The target is a biotin-requiring enzyme from Arthrobacter, or possibly one domain of it: MEILFPMMSGDPAEPGVLLEWRAPDGSAVAAYQVIAEVTVNKFDAEINTPVAGTLAWVVAEGDEVAQGAVIATIE

The starting antibody Fv, numbered sequentially along each chain: VH: QVQLQESGPGLVKPSQTLSLTCSFSGFSVSSKENEIGWIRQPSGKGLEWLAHILLGGTEAYNPSLKSRLTISKDTSKNQVSLKITSVTAADTAVYFCARRGYFETYYSSWGQGTLVTVSS VL: DIQMTQSTSSLSASVGDRVTITCRASQSINGQLNWYQQKPGKAVKLLIYWTNNLESGVPSRFSGSGSGTDYTLTISSLQQEDFATYFCQQYSPPVYTFGQGTKLEIK

A model of the two together, with the target as the first chain:
């Protein structure tokens, strides 16, 4: 299951930032567990996983990330 | 074009189980990221979220109604169903199904709703 | 759970008026506030997501603003088709919470 950076603004070309991982790389996560915090413009959001599984980070803390890009996988 | 349509019994007697079906098109139930939710509205009142199912399999329920609700999917029919057990007059409402896309925080597409009346 | 309060249950206005509808959260929601329009017998429509982003096809006379706990929907010049009920909504996974609604009626 790929986890995407959410669409938080009306300009899809506006980049976001992954602010913080809230669960360790390679850890087991539960459904609806918060796994990251992201920002676009002035809005911060918590990212949850919709499914249980093993979290793998695709991007690092502080990375600039396109809205809609893959940030993690859950297996 | 995303489309959703509710179907239900119209009239249900108290203590029975209410069964609702949401039929949808314009996206696949195999798209694991899509979510179908059920929302109801009693006459003259606000919207109450009941449940959702992520098409990848995760379910969630309104905590105040959780013991009476069951949501399920049928991938072969592009349908999502909701059952509400032990209904009372308080369950009389218009019932909507709605869909959100990938990681949205809002329901972007809604059905027109189906009225269910619980009456003796 | 976060409670969403629309303190005005109904509001009367005329075509051409500027209308503002308010929504208050019981705690800060960091701009994660959406607005919907409901007309009798029709599907509910998403108008605005994340405080101030217009959904595709929504007329530019609609706008949103706010921060923290206080949010507003504004219709800059009211049209005949805008008489409807308006709901705010936020999402605290997995729970969706709606305001009670504000019905906009012809004066």
């Amino acid at each position: 299951m790929e986890i995407l950076f959410p669409m938080m603004s009306g300009d899809p070309a506006e980049p976001g930032v992954l602010l913080e991982w809230r669960a360790p790389d390679g850890s087991a996560v539960a459904a609806y567990q918060v796994i990251a915090e992201v920002t676009v413009n002035k809005f911060d959001a918590e990212i949850n996983t919709p499914v249980a599984g093993t979290l793998a980070w695709v991007v690092a803390e502080g990375d600039e990330v396109a809205q809609g890009a893959v940030i993690a996988t859950i297996e | 074009q995303v489309q959703l349509q509710e179907s239900g019994p119209g009239l249900v007697k108290p203590s029975q189980t209410l069964s609702l079906t949401c039929s949808f098109s314009g996206f696949s139930v195999s798209s694991k990221e899509n979510e179908i939710g059920w929302i109801r509205q009693p006459s003259g009142k606000g919207l109450e979220w009941l449940a959702h199912i992520l098409l990848g399999g995760t379910e969630a329920y309104n905590p105040s109604l959780k013991s009476r609700l069951t949501i399920s999917k049928d991938t072969s029919k592009n349908q999502v169903s909701l059952k509400i057990t032990s209904v009372t007059a308080a369950d009389t409402a218009v019932y909507f199904c709605a869909r959100r896309g990938y990681f949205e925080t809002y329901y972007s597409s809604w059905g027109q709703g189906t009225l269910v009346t619980v009456s003796s | 759970d976060i409670q969403m309060t629309q303190s005005t249950s109904s509001l009367s206005a005329s075509v051409g008026d500027r209308v503002t509808i308010t929504c208050r959260a019981s705690q800060s929601i960091n701009g994660q506030l959406n607005w919907y329009q409901q007309k009798p017998g029709k599907a509910v429509k998403l108008l605005i997501y994340w405080t101030n982003n217009l959904e595709s096809g929504v007329p530019s006379r609609f706008s949103g603003s706010g921060s923290g706990t206080d949010y507003t929907l504004t219709i800059s010049s009211l049209q005949q088709e805008d008489f409807a009920t308006y709901f705010c909504q936020q999402y605290s996974p997995p729970v969706y919470t709606f305001g009670q609604g504000t019905k906009l009626e012809i004066k």

Every structure and outcome here is computed by a prediction model, and no binding has been measured.

What do VH E33Y and VL G31H do, when the old residues only graze target M1 and F43, respectively? Computed binding is about unchanged, so the starting design remains the reference, the design each step builds on and is compared with. The tyrosine rests on target M1 and hydrogen-bonds to E2, and the histidine lies against target F43. VH Y102 loses its hydrogen bond to the target L4 backbone, which may cancel these gains.

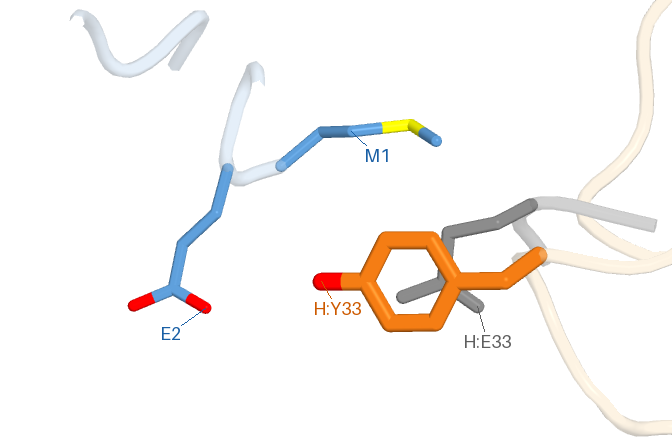
VH E33Y beside target M1 and E2, with the old side chain gray, the new one orange and target residues blue. Throughout, dashed lines are the polar contacts of just the one model drawn; some don't hold up in repeat predictions, and the text doesn't count them.

What if VH E33Y instead accompanies VL N52S, which replaces an asparagine that skims target F43? Predicted affinity holds about level, and the reference stays. The tyrosine meets target M1 and E2 and bonds to the E2 backbone, while the serine has no lasting contact. VL N53 gains contact with target G10 but VL W50 leaves target F43, suggesting an even trade.

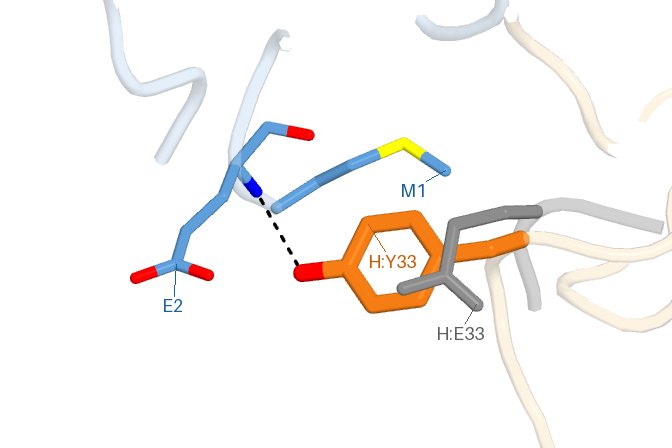
VH E33Y with target M1 and E2.

VH T58 lies against target Y32 and bonds to the P50 backbone, VL Q32 has no regular target partner, and VL N52 brushes target F43. How do VH T58D, VL Q32E and VL N52S fare? The variant is a poorer predicted binder and is dropped. It cannot be placed reliably on the target, so its contacts are unknown. A charged aspartate may be costly to bury beside target Y32 and P50.

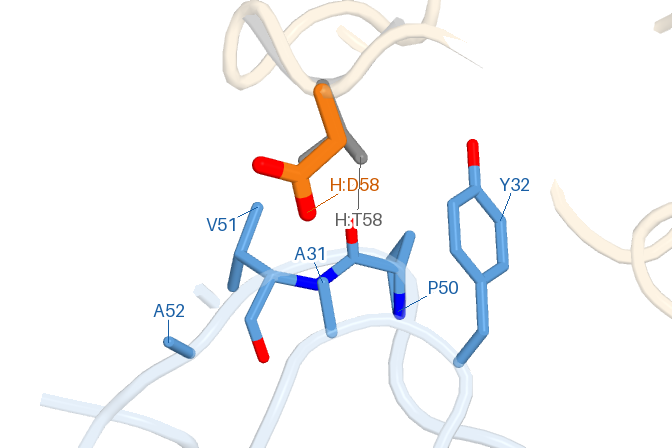
VH T58D, laid onto the earlier design's pose, with target A31, Y32, P50, V51 and A52.

VH A60 touches target Y32, VL G31 grazes target F43, and VL P93 rests on target N48. What follows from VH A60Y, VL G31V and VL P93H? Computed binding goes down sharply, and the reference stands. No dependable arrangement of the complex emerges. All three substitutions add bulk, so crowding is plausible, but none can be singled out.

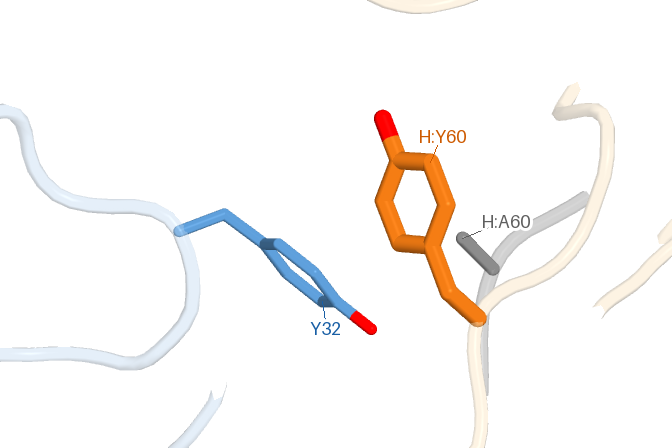
VH A60Y with target Y32.

What about VH K32R and VL P94L, where the lysine just reaches target M1 and the proline sits against target Y32? Predicted affinity decreases, and neither is kept. The binding geometry is too uncertain to read. Proline rings often stack well on aromatic rings, and leucine may give up that fit or loosen the loop.

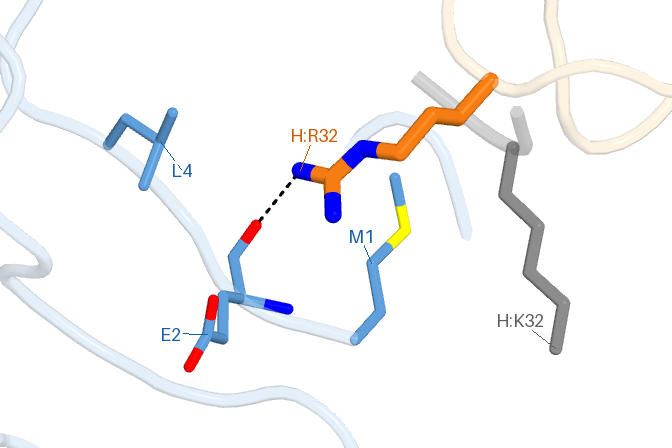
VH K32R with target M1, E2 and L4.

VL N53 bonds to the backbone of target M8 and G10 and touches S9. What happens when VL N53A joins VH A60I and VL G31Y, at the small residues beside target Y32 and F43? The result is a much poorer predicted binder and is discarded. Its placement is unresolved, but alanine cannot form the asparagine's side-chain hydrogen bonds, and the larger residues may fit badly.

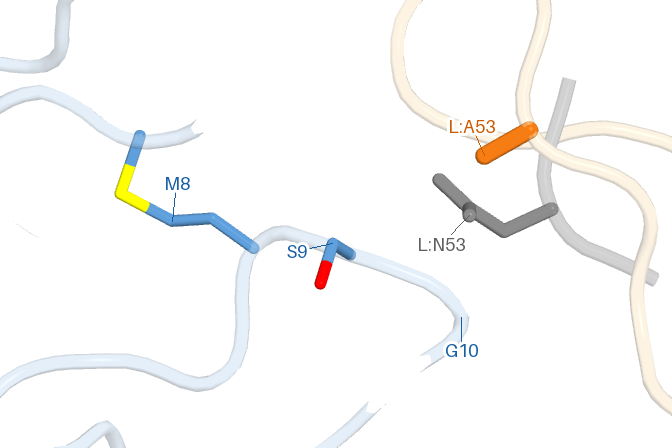
VL N53A with target M8, S9 and G10.

VH K32 only brushes target M1, and VL Y96 has no lasting target contact. What do VH K32S and VL Y96V bring? Predicted affinity increases greatly, and this design becomes the reference. The serine still only brushes target M1 and the valine has no regular target partner, though VH Y102 now rests on target M1. The contacts explain little of so large a gain. Smaller side chains may let neighbouring loops settle more comfortably.

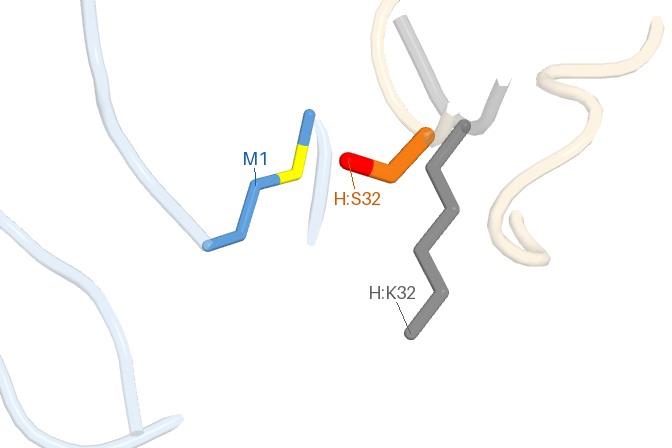
VH K32S with target M1.

In this reference, VH Y102 touches target M1, I3 and P50 and bonds to the backbone of E2 and L4. VL Y49 touches target S9 and bonds to its backbone, while VL W50 covers target M8, F43 and A45. How do VH Y102I, VL Y49W and VL W50Q perform? Computed binding goes down steeply, so none is retained. The isoleucine keeps only target M1, the glutamine keeps only target M8, and VL N53 loses its bond to that residue. The new tryptophan meets target M7 and S9, and VH F103 reaches target I3, but these apparently cannot replace the broad aromatic contacts and backbone bonds.

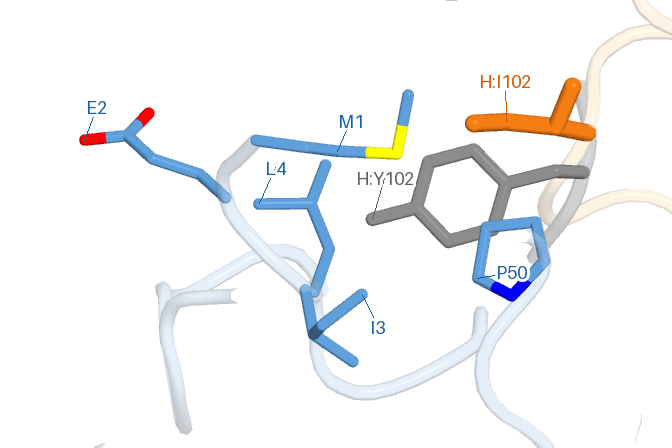
VH Y102I with target M1, E2, I3, L4 and P50.

What do VH E33Y and VL G31H do on the present reference, where the old residues still skim target M1 and F43? This time the pair gives a poorer predicted binder and is set aside. The new rings settle on those target residues, the tyrosine bonds to the target E2 backbone, and VH F103 gains target I3. However, VH Y102 loses its own bond to target E2 and its hold on M1 and I3. The two tyrosines may compete for the same strand in this setting.

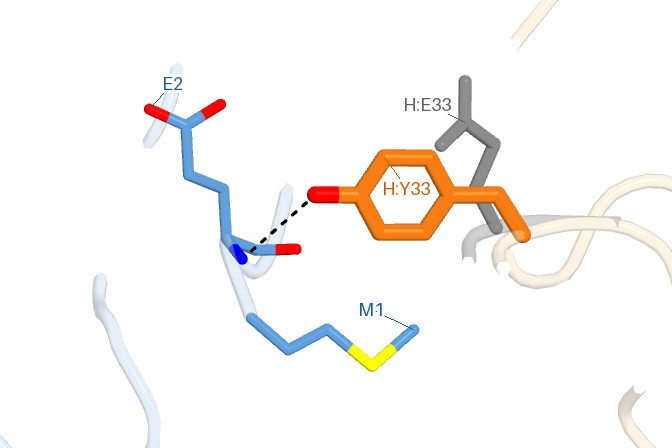
VH E33Y near target M1 and E2.

Suppose VH E33Y, at the glutamate grazing target M1, comes with VH G101L and VH Y107F, at CDR-H3 residues without lasting target contacts. What then? Computed binding goes up, and all three enter the reference. VH Y33 lies across target M1 and L4 and hydrogen-bonds to E2, while VL Y49 lets go of target S9. The leucine and phenylalanine make no regular target contact. They may shape CDR-H3 to accommodate Y33, though this step isolates no substitution.

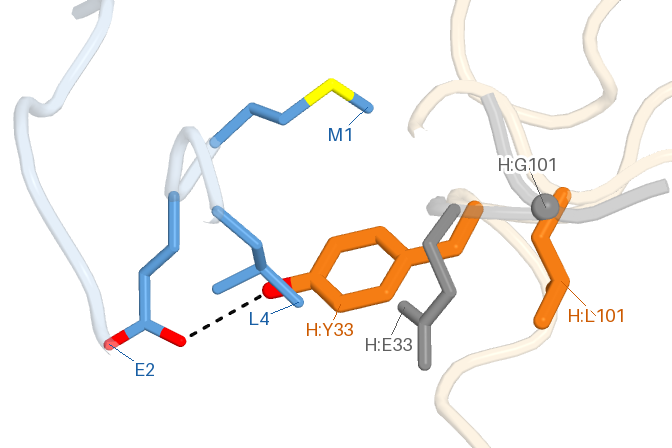
VH E33Y and VH G101L with target M1, E2 and L4.

VL Y49 now only skims target M7, S9 and G10, and VL Y91 skims target Y32. What is the effect of VL Y49S and VL Y91M? Predicted affinity decreases, leaving the reference in place. Neither new residue engages the target consistently, and VL T51 loses target F43. The tyrosines may support neighbours that make closer contact.

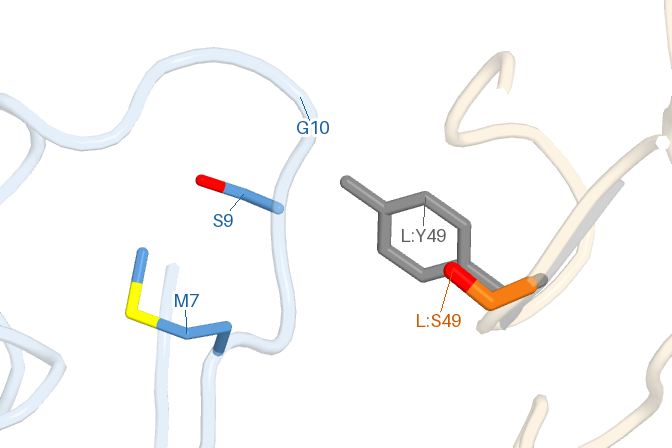
VL Y49S with target M7, S9 and G10.

VH V29 has no regular target partner, VH A60 touches target Y32, and VL N52 brushes target K42 and F43. Where do VH V29L, VH A60G and VL N52S lead? Computed binding stays much the same, and so the reference is kept. The glycine only grazes target Y32, and the other two make no lasting contact, suggesting that the alanine's methyl group contributes little.

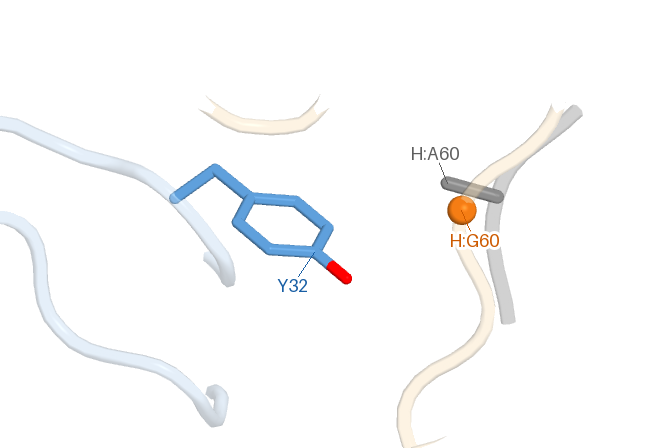
VH A60G with target Y32.

VH Y33 covers target M1 and L4 and bonds to E2, while VL N30 just reaches target F43 and D44. What comes of VH Y33N and VL N30V? This is a far poorer predicted binder and is not carried forward. The asparagine holds none of the tyrosine's contacts, and the valine remains peripheral. VH Y102 also loses target I3, and VL T51 loses target F43. Removing the ring is the likelier cause, although the valine may contribute.

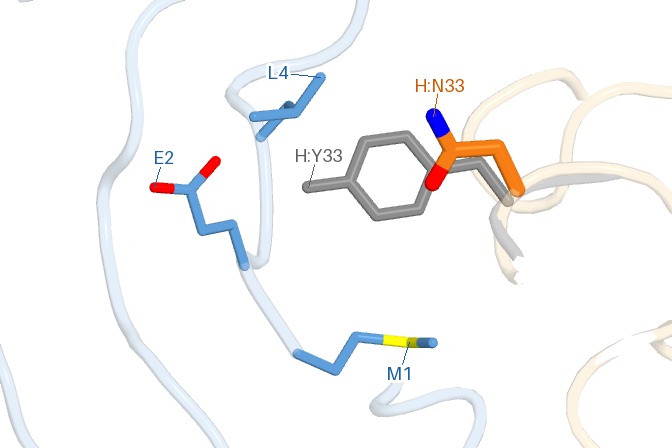
VH Y33N with target M1, E2 and L4.

VH F103 rests on target L4, and VL Y49 skims the target loop around S9. How does the design respond to VH F103P and VL Y49P? Computed binding goes down, and both are dropped. VH P103 still touches target L4, but VL P49 has no lasting contact, and neighbouring W50 loses target F43 and A45. VH Y102 gains packing against target L4 while its bond to the E2 backbone passes to VH Y33. Proline's constrained backbone may displace the adjacent aromatic residues.

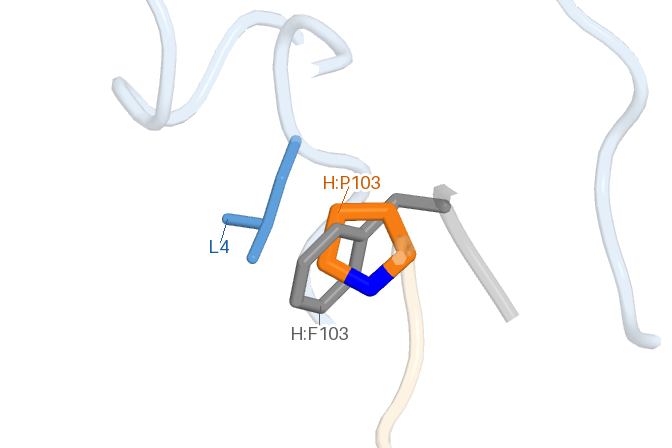
VH F103P with target L4.

VH L54, VH F103 and VL P93 sit against target P50, L4 and N48, respectively. What do VH L54H, VH F103Y and VL P93N produce? Predicted affinity decreases greatly, and the reference is unchanged. All three contacts persist, VL N93 adds hydrogen bonds to target N48 and the Y32 backbone, and VH E35 bonds to target Y32, while VL T51 loses target F43. These contacts do not account for the drop. Burying more polar groups may cost more than their bonds repay.

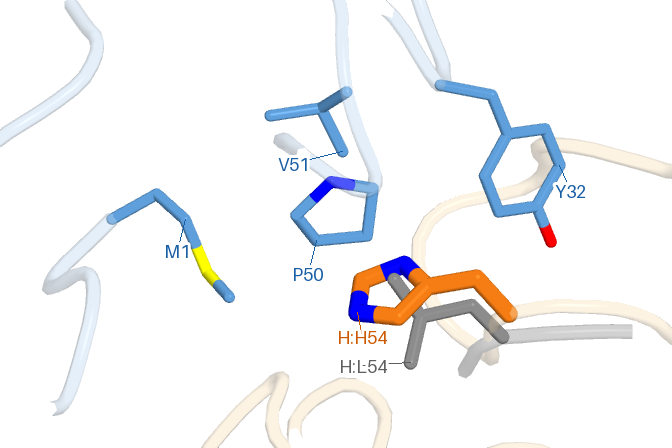
VH L54H with target M1, Y32, P50 and V51.

The best design comes from the tenth step and carries VH K32S, E33Y, G101L and Y107F with VL Y96V. It is a far better predicted binder than the start, with a confidently modelled interface: VH: QVQLQESGPGLVKPSQTLSLTCSFSGFSVSSSYNEIGWIRQPSGKGLEWLAHILLGGTEAYNPSLKSRLTISKDTSKNQVSLKITSVTAADTAVYFCARRLYFETYFSSWGQGTLVTVSS VL: DIQMTQSTSSLSASVGDRVTITCRASQSINGQLNWYQQKPGKAVKLLIYWTNNLESGVPSRFSGSGSGTDYTLTISSLQQEDFATYFCQQYSPPVVTFGQGTKLEIK

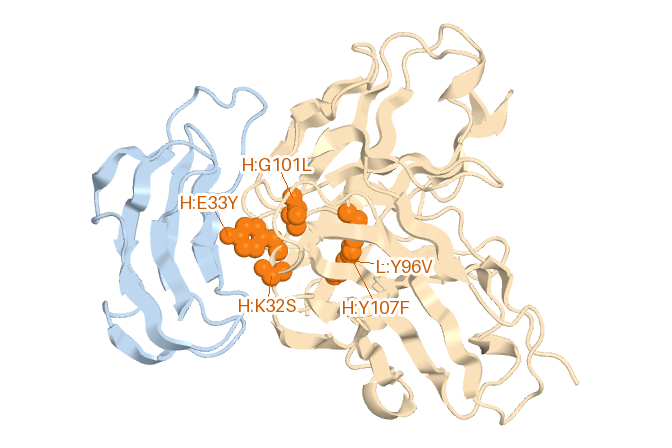
The final complex, with the target pale blue, the binder pale orange and side chains that differ from the start as orange spheres.

Against this target, the predictions favor aromatic side chains along its first strand: VH Y33 and Y102, which both pack and hydrogen-bond, and VH F103 on target L4. The tyrosine at VH 33 depends on context, appearing in an improvement only alongside VH L101 and F107. The largest gain comes with the smaller pair VH S32 and VL V96, despite their scant direct contact.

Elsewhere, the predictions favor a broad ring at VL W50 over target M8, F43 and A45, with VL T51 beside it, and an amide at VL N53 for the backbone of target M8 and G10. Compact residues suit target Y32 (VH T58, VH A60 and VL P94), and nonpolar ones suit target P50 and N48 (VH L54 and VL P93). With the caution that every substitution is tested in combination, they argue against bulk or charge around target Y32, more polar residues at the nonpolar contacts, and removal of the interface's aromatic rings or the tyrosines beside them.